# A helical minibinder against an archaeal OB domain

The target is an OB domain-containing protein from Archaea.

Target sequence: MAEKNSEENSEEKTVFKRYPFQLAKVSDLSKETKNVAITGIVLSKDSEIQSFIIDDSTGKVNVITNNSTAFGTIEEGKVVRVLGKTWGEGEDIEIQSDLIQDFSKIDFNLYKKTI

The starting design, an 83-residue minibinder: NPSEEEKLAVMRSLLKILAIAYGNPDLKEAKKELKEAKKIIKKEKGDREEIVQILESYVEEYVDDEENREFLKKLIKEIILSQ

Predicted complex (target, then binder):
Amino acid sequence: MAEKNSEENSEEKTVFKRYPFQLAKVSDLSKETKNVAITGIVLSKDSEIQSFIIDDSTGKVNVITNNSTAFGTIEEGKVVRVLGKTWGEGEDIEIQSDLIQDFSKIDFNLYKKTI
Amino acid sequence: NPSEEEKLAVMRSLLKILAIAYGNPDLKEAKKELKEAKKIIKKEKGDREEIVQILESYVEEYVDDEENREFLKKLIKEIILSQ
Repeated sequence: MAEKNSEENSEEKTVFKRYPFQLAKVSDLSKETKNVAITGIVLSKDSEIQSFIIDDSTGKVNVITNNSTAFGTIEEGKVVRVLGKTWGEGEDIEIQSDLIQDFSKIDFNLYKKTI
Repeated sequence: NPSEEEKLAVMRSLLKILAIAYGNPDLKEAKKELKEAKKIIKKEKGDREEIVQILESYVEEYVDDEENREFLKKLIKEIILSQ
């Protein structure tokens, strides 16, 4: 009976730190897609409830944030990447986000062609 | 000045690279896209060092973790600049 038994490792170098968010498209969102990263153009914002709508060319999704500083940096027409948690189902799905990145350096027309 | 084909190859590579940094990506997919980008750059007679610099600038901008930045820059160089 062959058996493995490895010695103690002395290598603990971490190659990557991993976050819970997964790259997604709005059209692929469902109740099963928990933590997502979505990139889109800001279509509108609602300062009373700190929400905004993004369009990633596959669909539109509402994003709600409690981060007032990040919300203040958002402008209509800007490309943003939203890292957050999905809520709801179907057309009522929304994203609760604590991380919003200015992705305006990315060519969004090329992004649309690749997703 | 990258060609349209080179720009598309850069974007495909970037999306897989950012998925590594911010998700549970398949590293094989990122390597595959980088190898395909190298092939396209050669076909277009493009500047591989320019493309590496473009990809590295995105890694600097959008990847928070220093260890991840250094790993991804090394990966990009090793694949794009290899023979």

The binder's first helix lies along the target's C-terminal region. Binder K7, L8, M11, R12 and L15 cover a patch formed by target I106, L110, Y111, K113 and T114, while further along, binder L18 meets target F103 and binder Y22 meets target L83. Helix 3 rests against the target's D102–I106 loop, and helix 4 reaches F16 in the target's N-terminal stretch.

All structures here are computed, and each change in binding is a structure prediction model's assessment of the interface, not a measurement.

## Around target F103 and F21

Round 1 combines L18→F in helix 1 with Y62→F in helix 3, and the variant ranks lower than the start. Both original residues lean on target F103, and binder Y62 also contacts target I106 and hydrogen-bonds to the backbone of target D102. The variant cannot be placed reliably. Crowding by the new ring at 18 or loss of the hydroxyl at 62 could be responsible.

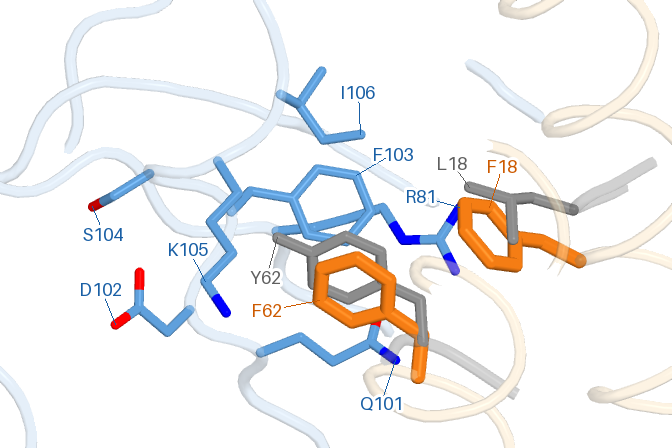
L18→F and Y62→F near target R81 and Q101–I106, with old side chains gray, new ones orange and target residues blue. These views use one predicted model apiece and draw its polar contacts as dashes; the text follows the consensus of the predictions, so the two can differ.

Round 2 makes S13→A and A19→D in helix 1 and P25→K in the following loop. Predicted binding is stronger, and all three are carried forward. None of the old residues had a steady contact. A13 still has none, but D19 grazes target F21 and L23, and K25 grazes target Q22. Binder Y22 also gains a backbone-to-backbone hydrogen bond with target F21. Removing the proline may let the end of the helix settle, though no mutation is tested alone.

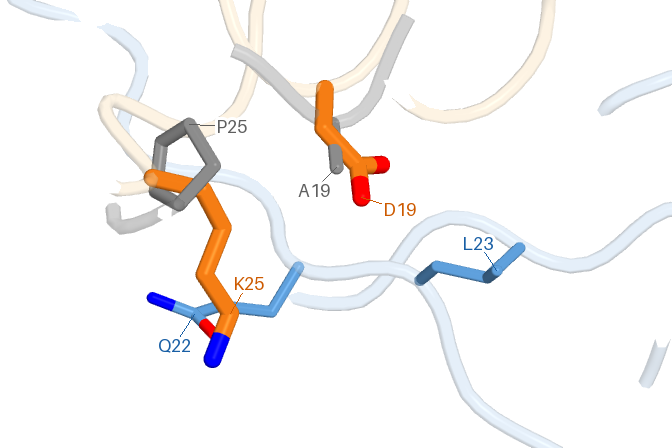
A19→D and P25→K beside target Q22 and L23.

## Helix 4 and the target's N-terminal stretch

Round 3 tries F71→Y in helix 4, which is predicted to destabilize the complex. Either ring lies against target E11, so the differences show up elsewhere. Binder Y22 gains a hydrogen bond to target Q101 but loses its backbone bond to target F21, while binder L18 leaves target R81 and binder N24 leaves target P20. The added hydroxyl may nudge the whole binder out of position.

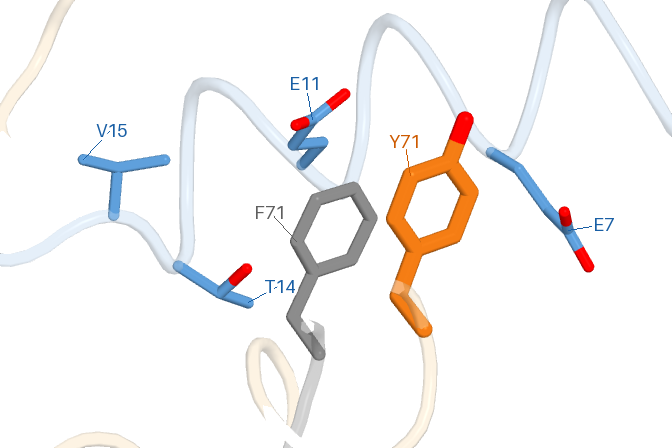
F71→Y with target E7, E11, T14 and V15.

In round 4, F71→Y comes with I40→V in helix 2 and K45→G in the next loop, and the design ranks lower than the best design so far. Binder positions 40 and 45 make no lasting contact in either form. Y71 loses its hold on target E11, although binder Y22 again bonds to target Q101.

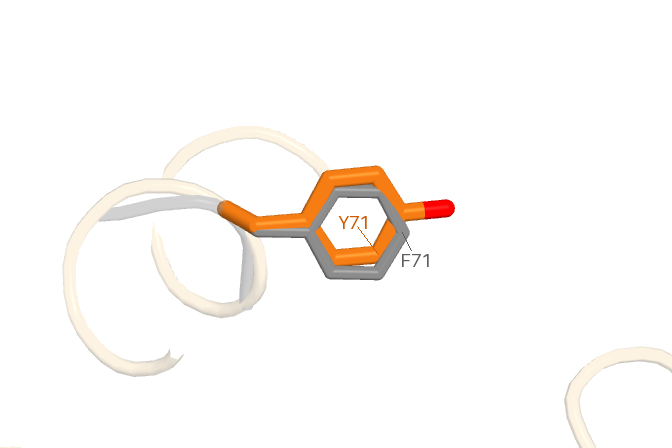
F71→Y with the old binder superposed on the new pose and no target residue near enough to draw.

Round 5 tests K45→G alone. Predicted binding is essentially unchanged, and the mutation is not kept. Neither side chain engages the target, so this loop position probably had little to do with the previous result.

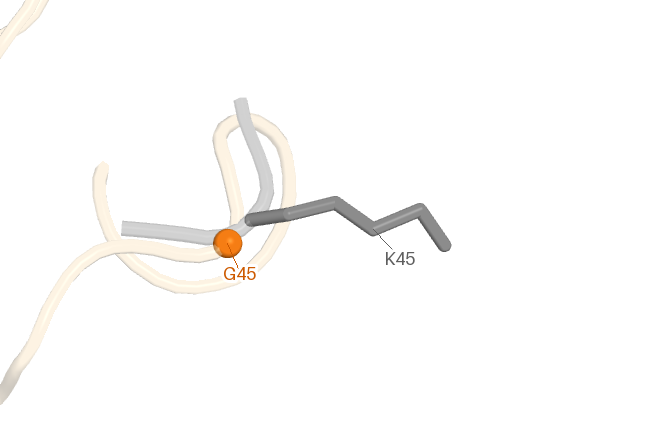
K45→G, with no target residue close enough to show.

Round 6 pairs L27→I in helix 2 with F71→Y, giving a variant predicted to bind worse. Binder residue 27 moves from target E11 to E12, and residue 71 from target E11 to F16. Binder M11 loses target L110 and binder N24 loses target P20, which suggests a disturbance reaching well beyond the mutated sites.

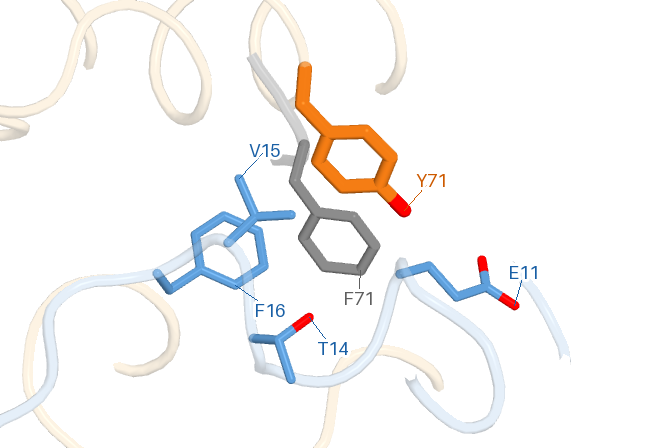
F71→Y among target E11, T14, V15 and F16.

Round 7 brings P2→L near the binder's N terminus, K25→Y in the loop after helix 1 and L75→I in helix 4. The combination ranks lower. Positions 2 and 75 stay off the target. Where K25 only brushed target Q22, Y25 lies against target K13 and F16 and hydrogen-bonds to the F16 backbone, and binder L27 picks up target E12. However, binder N24 and Y62 lose their packing with target P20 and D102, respectively, so the new contacts may come at the expense of more useful ones.

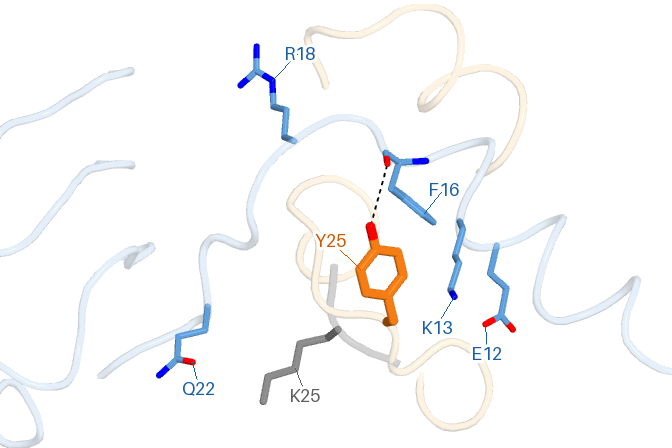
K25→Y with target E12, K13, F16, R18 and Q22.

With Q53→K in helix 3 and F71→Y, round 8 gives weaker predicted binding. Position 53 never holds a contact, and Y71 lets go of target E11. Binder D19 gains a salt bridge to target R81 and binder Y22 a hydrogen bond to target Q101. As in round 3, though, binder L18 comes off target R81 and the backbone bond to target F21 disappears.

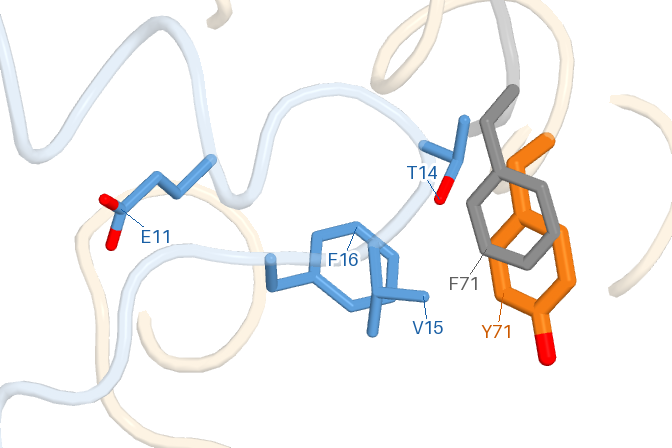
F71→Y near target E11, T14, V15 and F16.

## The target's C-terminal helix

Round 9 introduces L15→Y in helix 1 and N68→D in helix 4, and the variant ranks far lower. Binder L15 had rested on target Y111, while N68 lightly touched target V15 and K17. No dependable pose emerges. Tyrosine may be too bulky beside target Y111, but the new charge at 68 could also contribute.

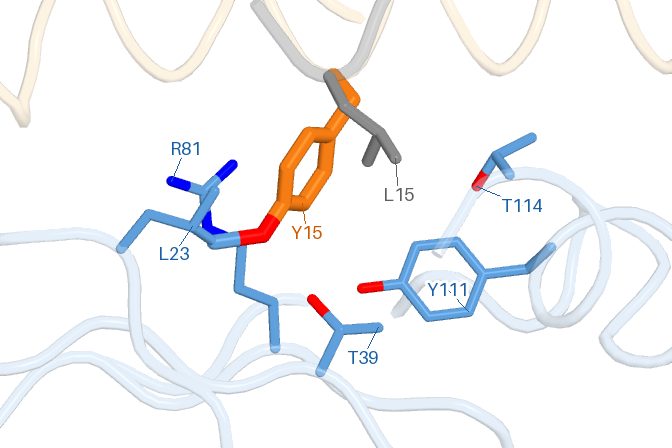
L15→Y with target L23, T39, R81, Y111 and T114.

Round 10 changes M11→V in helix 1 and D64→L in the loop after helix 3. Predicted binding is much weaker, and the model cannot settle on a placement. Binder M11 had spanned target I106, L110, Y111 and T114, whereas D64 only skimmed target L99. Short, branched valine has less reach than methionine and suits helices less well, making it the likelier cause, though the two mutations are not separated.

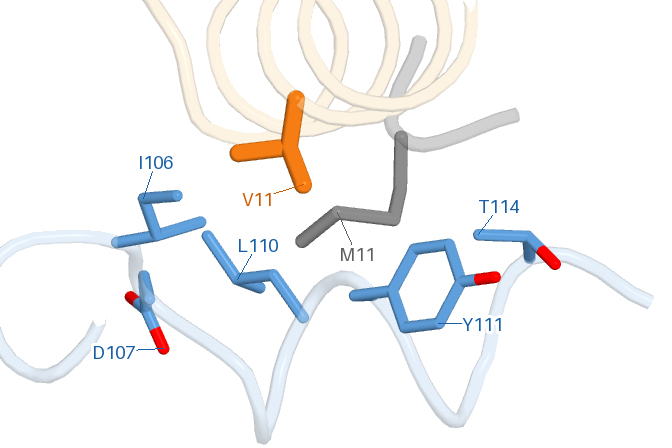
M11→V facing target I106, D107, L110, Y111 and T114.

In round 11, K7→N in helix 1 together with F71→Y is predicted to destabilize the complex. Binder N7 still contacts target L110, as the lysine did, but Y71 loses target E11 and binder N24 loses target P20. Since F71→Y ranks lower by itself, this says little about asparagine at 7.

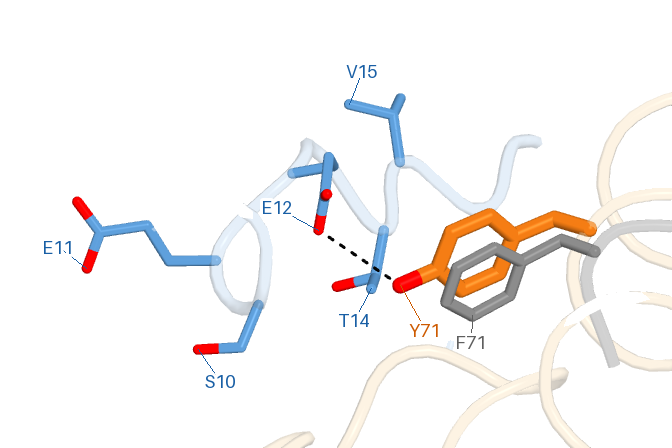
F71→Y with target S10, E11, E12, T14 and V15.

## The end of helix 1 and its neighbors

Round 12 makes the single mutation I20→L in helix 1. It is predicted to bind better and becomes the best design so far. The isoleucine only grazed target V15, while the leucine sits against target F16. Binder Y62 regains target I106, although binder N24 loses target P20. Moving the branch point one carbon outward probably presents a better surface to the aromatic ring, and leucine also favors a helix.

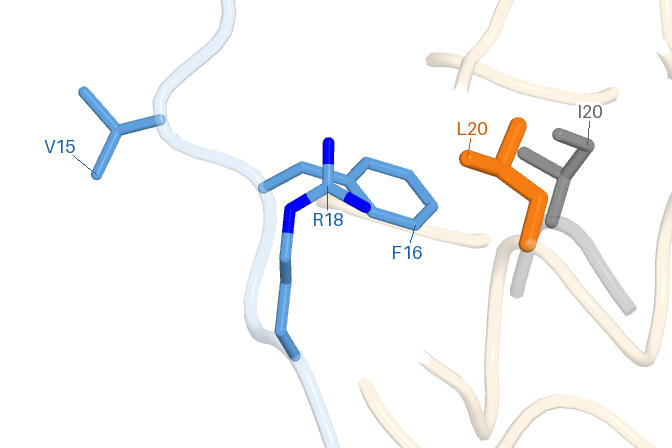
I20→L beside target V15, F16 and R18.

Round 13 combines I17→L in helix 1 with L27→I in helix 2; the pair ranks higher and is kept. Position 17 has no steady contact either way. Binder residue 27 trades target E11 for E12, as in round 6, and binder D64 gains target Y19. These modest shifts do not clearly explain the gain, but they suggest that F71→Y accounted for the round 6 result.

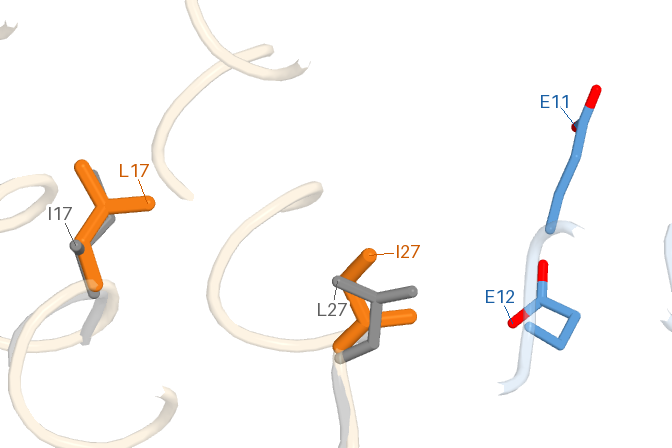
L27→I and I17→L, with target E11 and E12.

Round 14 tests A21→P in helix 1, and predicted binding is far weaker. The alanine only lightly touched target K17 and Y19, yet the variant has no trustworthy pose. Proline lacks the amide hydrogen a helix needs, so it probably distorts the turn that presents binder Y22.

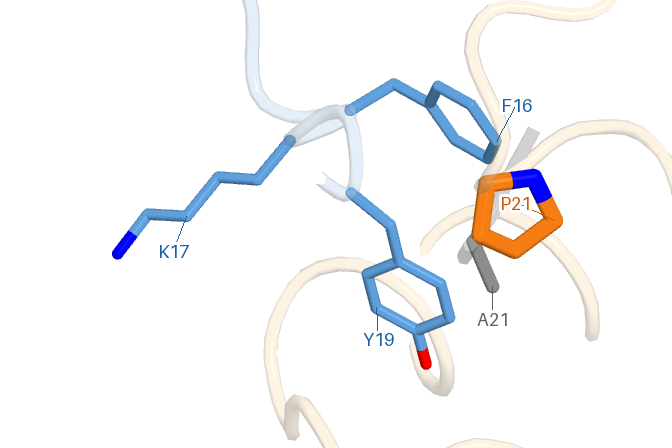
A21→P near target F16, K17 and Y19.

With K25→R in the loop after helix 1, round 15 ranks about level with the best design so far, and lysine stays. By now binder K25 has no steady partner, while arginine hydrogen-bonds to target Q22. Such a bond may simply replace one made with water.

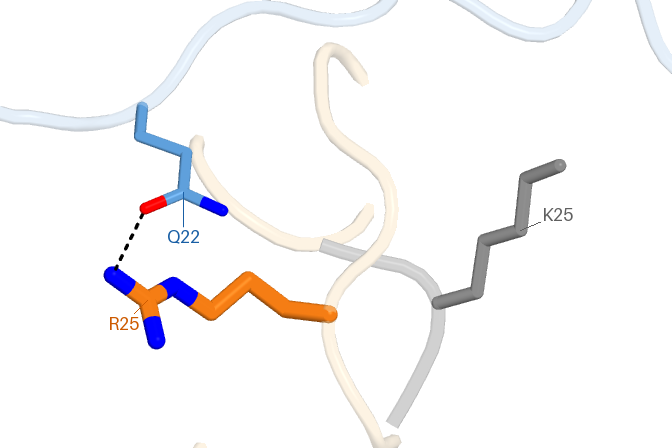
K25→R and target Q22, with the old binder superposed on the new pose.

## Along helix 1, from target Y111 to F21

Round 16 makes L15→Q in helix 1 and L72→Y in helix 4. The pair is predicted to stabilize the complex and is carried forward. Binder Q15 keeps the leucine's contacts with target Y111 and T114, and position 72 remains off the target. Binder N24 recovers target P20, while binder L8, M11 and Y22 lose target L110, T114 and Y19, respectively. Slender, polar glutamine may suit these hydroxyl-bearing neighbors, but Y72 could equally act through the binder's own fold.

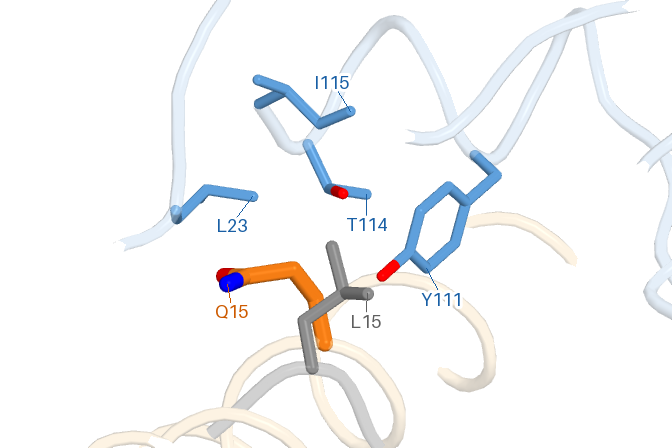
L15→Q with target L23, Y111, T114 and I115.

Round 17 pairs Y22→L with G23→E at the end of helix 1, and the variant is predicted to bind much worse. Binder Y22 had packed against target L83 and L99, with hydrogen bonds to target Q101 and the backbone of target F21. The binder now shifts: L22 contacts target L23, A37 and R81 and bonds through the backbone to target R18, while E23 lies against target P20 and F21 and takes over the F21 backbone bond.

Binder L8, L14 and Q15 gain contacts with the target's C-terminal region, but binder K7, L18 and N24 lose target L110, R81 and P20. Leucine cannot reproduce tyrosine's ring and hydroxyl, and losing glycine may also constrain the turn.

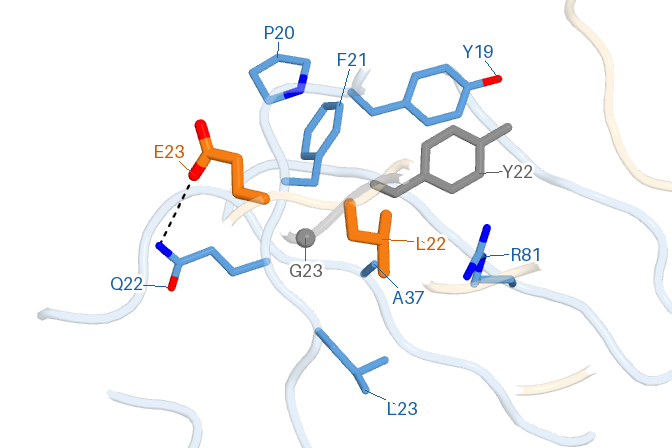
Y22→L and G23→E among target Y19–L23, A37 and R81.

## The resulting complex

The best design overall comes from round 16 and carries S13→A, L15→Q, I17→L, A19→D, I20→L, P25→K, L27→I and L72→Y. It ranks far higher than the start, and its interface is modelled with confidence.

Final sequence: NPSEEEKLAVMRALQKLLDLAYGNKDIKEAKKELKEAKKIIKKEKGDREEIVQILESYVEEYVDDEENREFYKKLIKEIILSQ

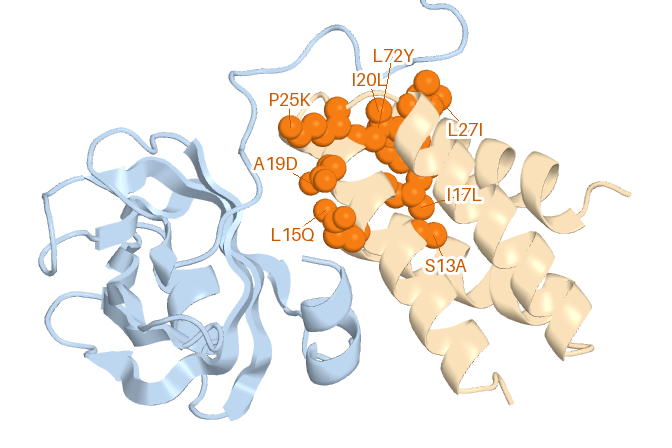
The final complex, with the target pale blue, the binder pale orange and side chains that differ from the start as orange spheres.

## What the target wants

The predictions favor a helix laid from the target's C-terminal patch to its strands. Binder M11 supplies a long, flexible nonpolar side chain for target I106, L110 and Y111, flanked by binder K7, L8, R12 and Q15. Binder L18 covers target R81 and F103.

Two tyrosines combine packing with hydrogen bonds. Binder Y22 rests on target L83 and L99 and bonds to target Q101 and the F21 backbone, while binder Y62 binds along target Q101–F103 and I106 in the model. At the edges, binder K31 and E61 form salt bridges with target E11 and K105. Leucine is preferred to isoleucine at binder position 20, and phenylalanine to tyrosine at 71, which lies against target E11–K13.

The clearest things to avoid are proline at binder position 21 and tyrosine at 71. Valine at 11, tyrosine at 15, phenylalanine at 18 or 62 and leucine at 22 are also suspect, though each ranks lower only in combination. An extra peripheral contact does not by itself improve predicted binding, and the model tends to favor small adjustments that preserve the central contacts.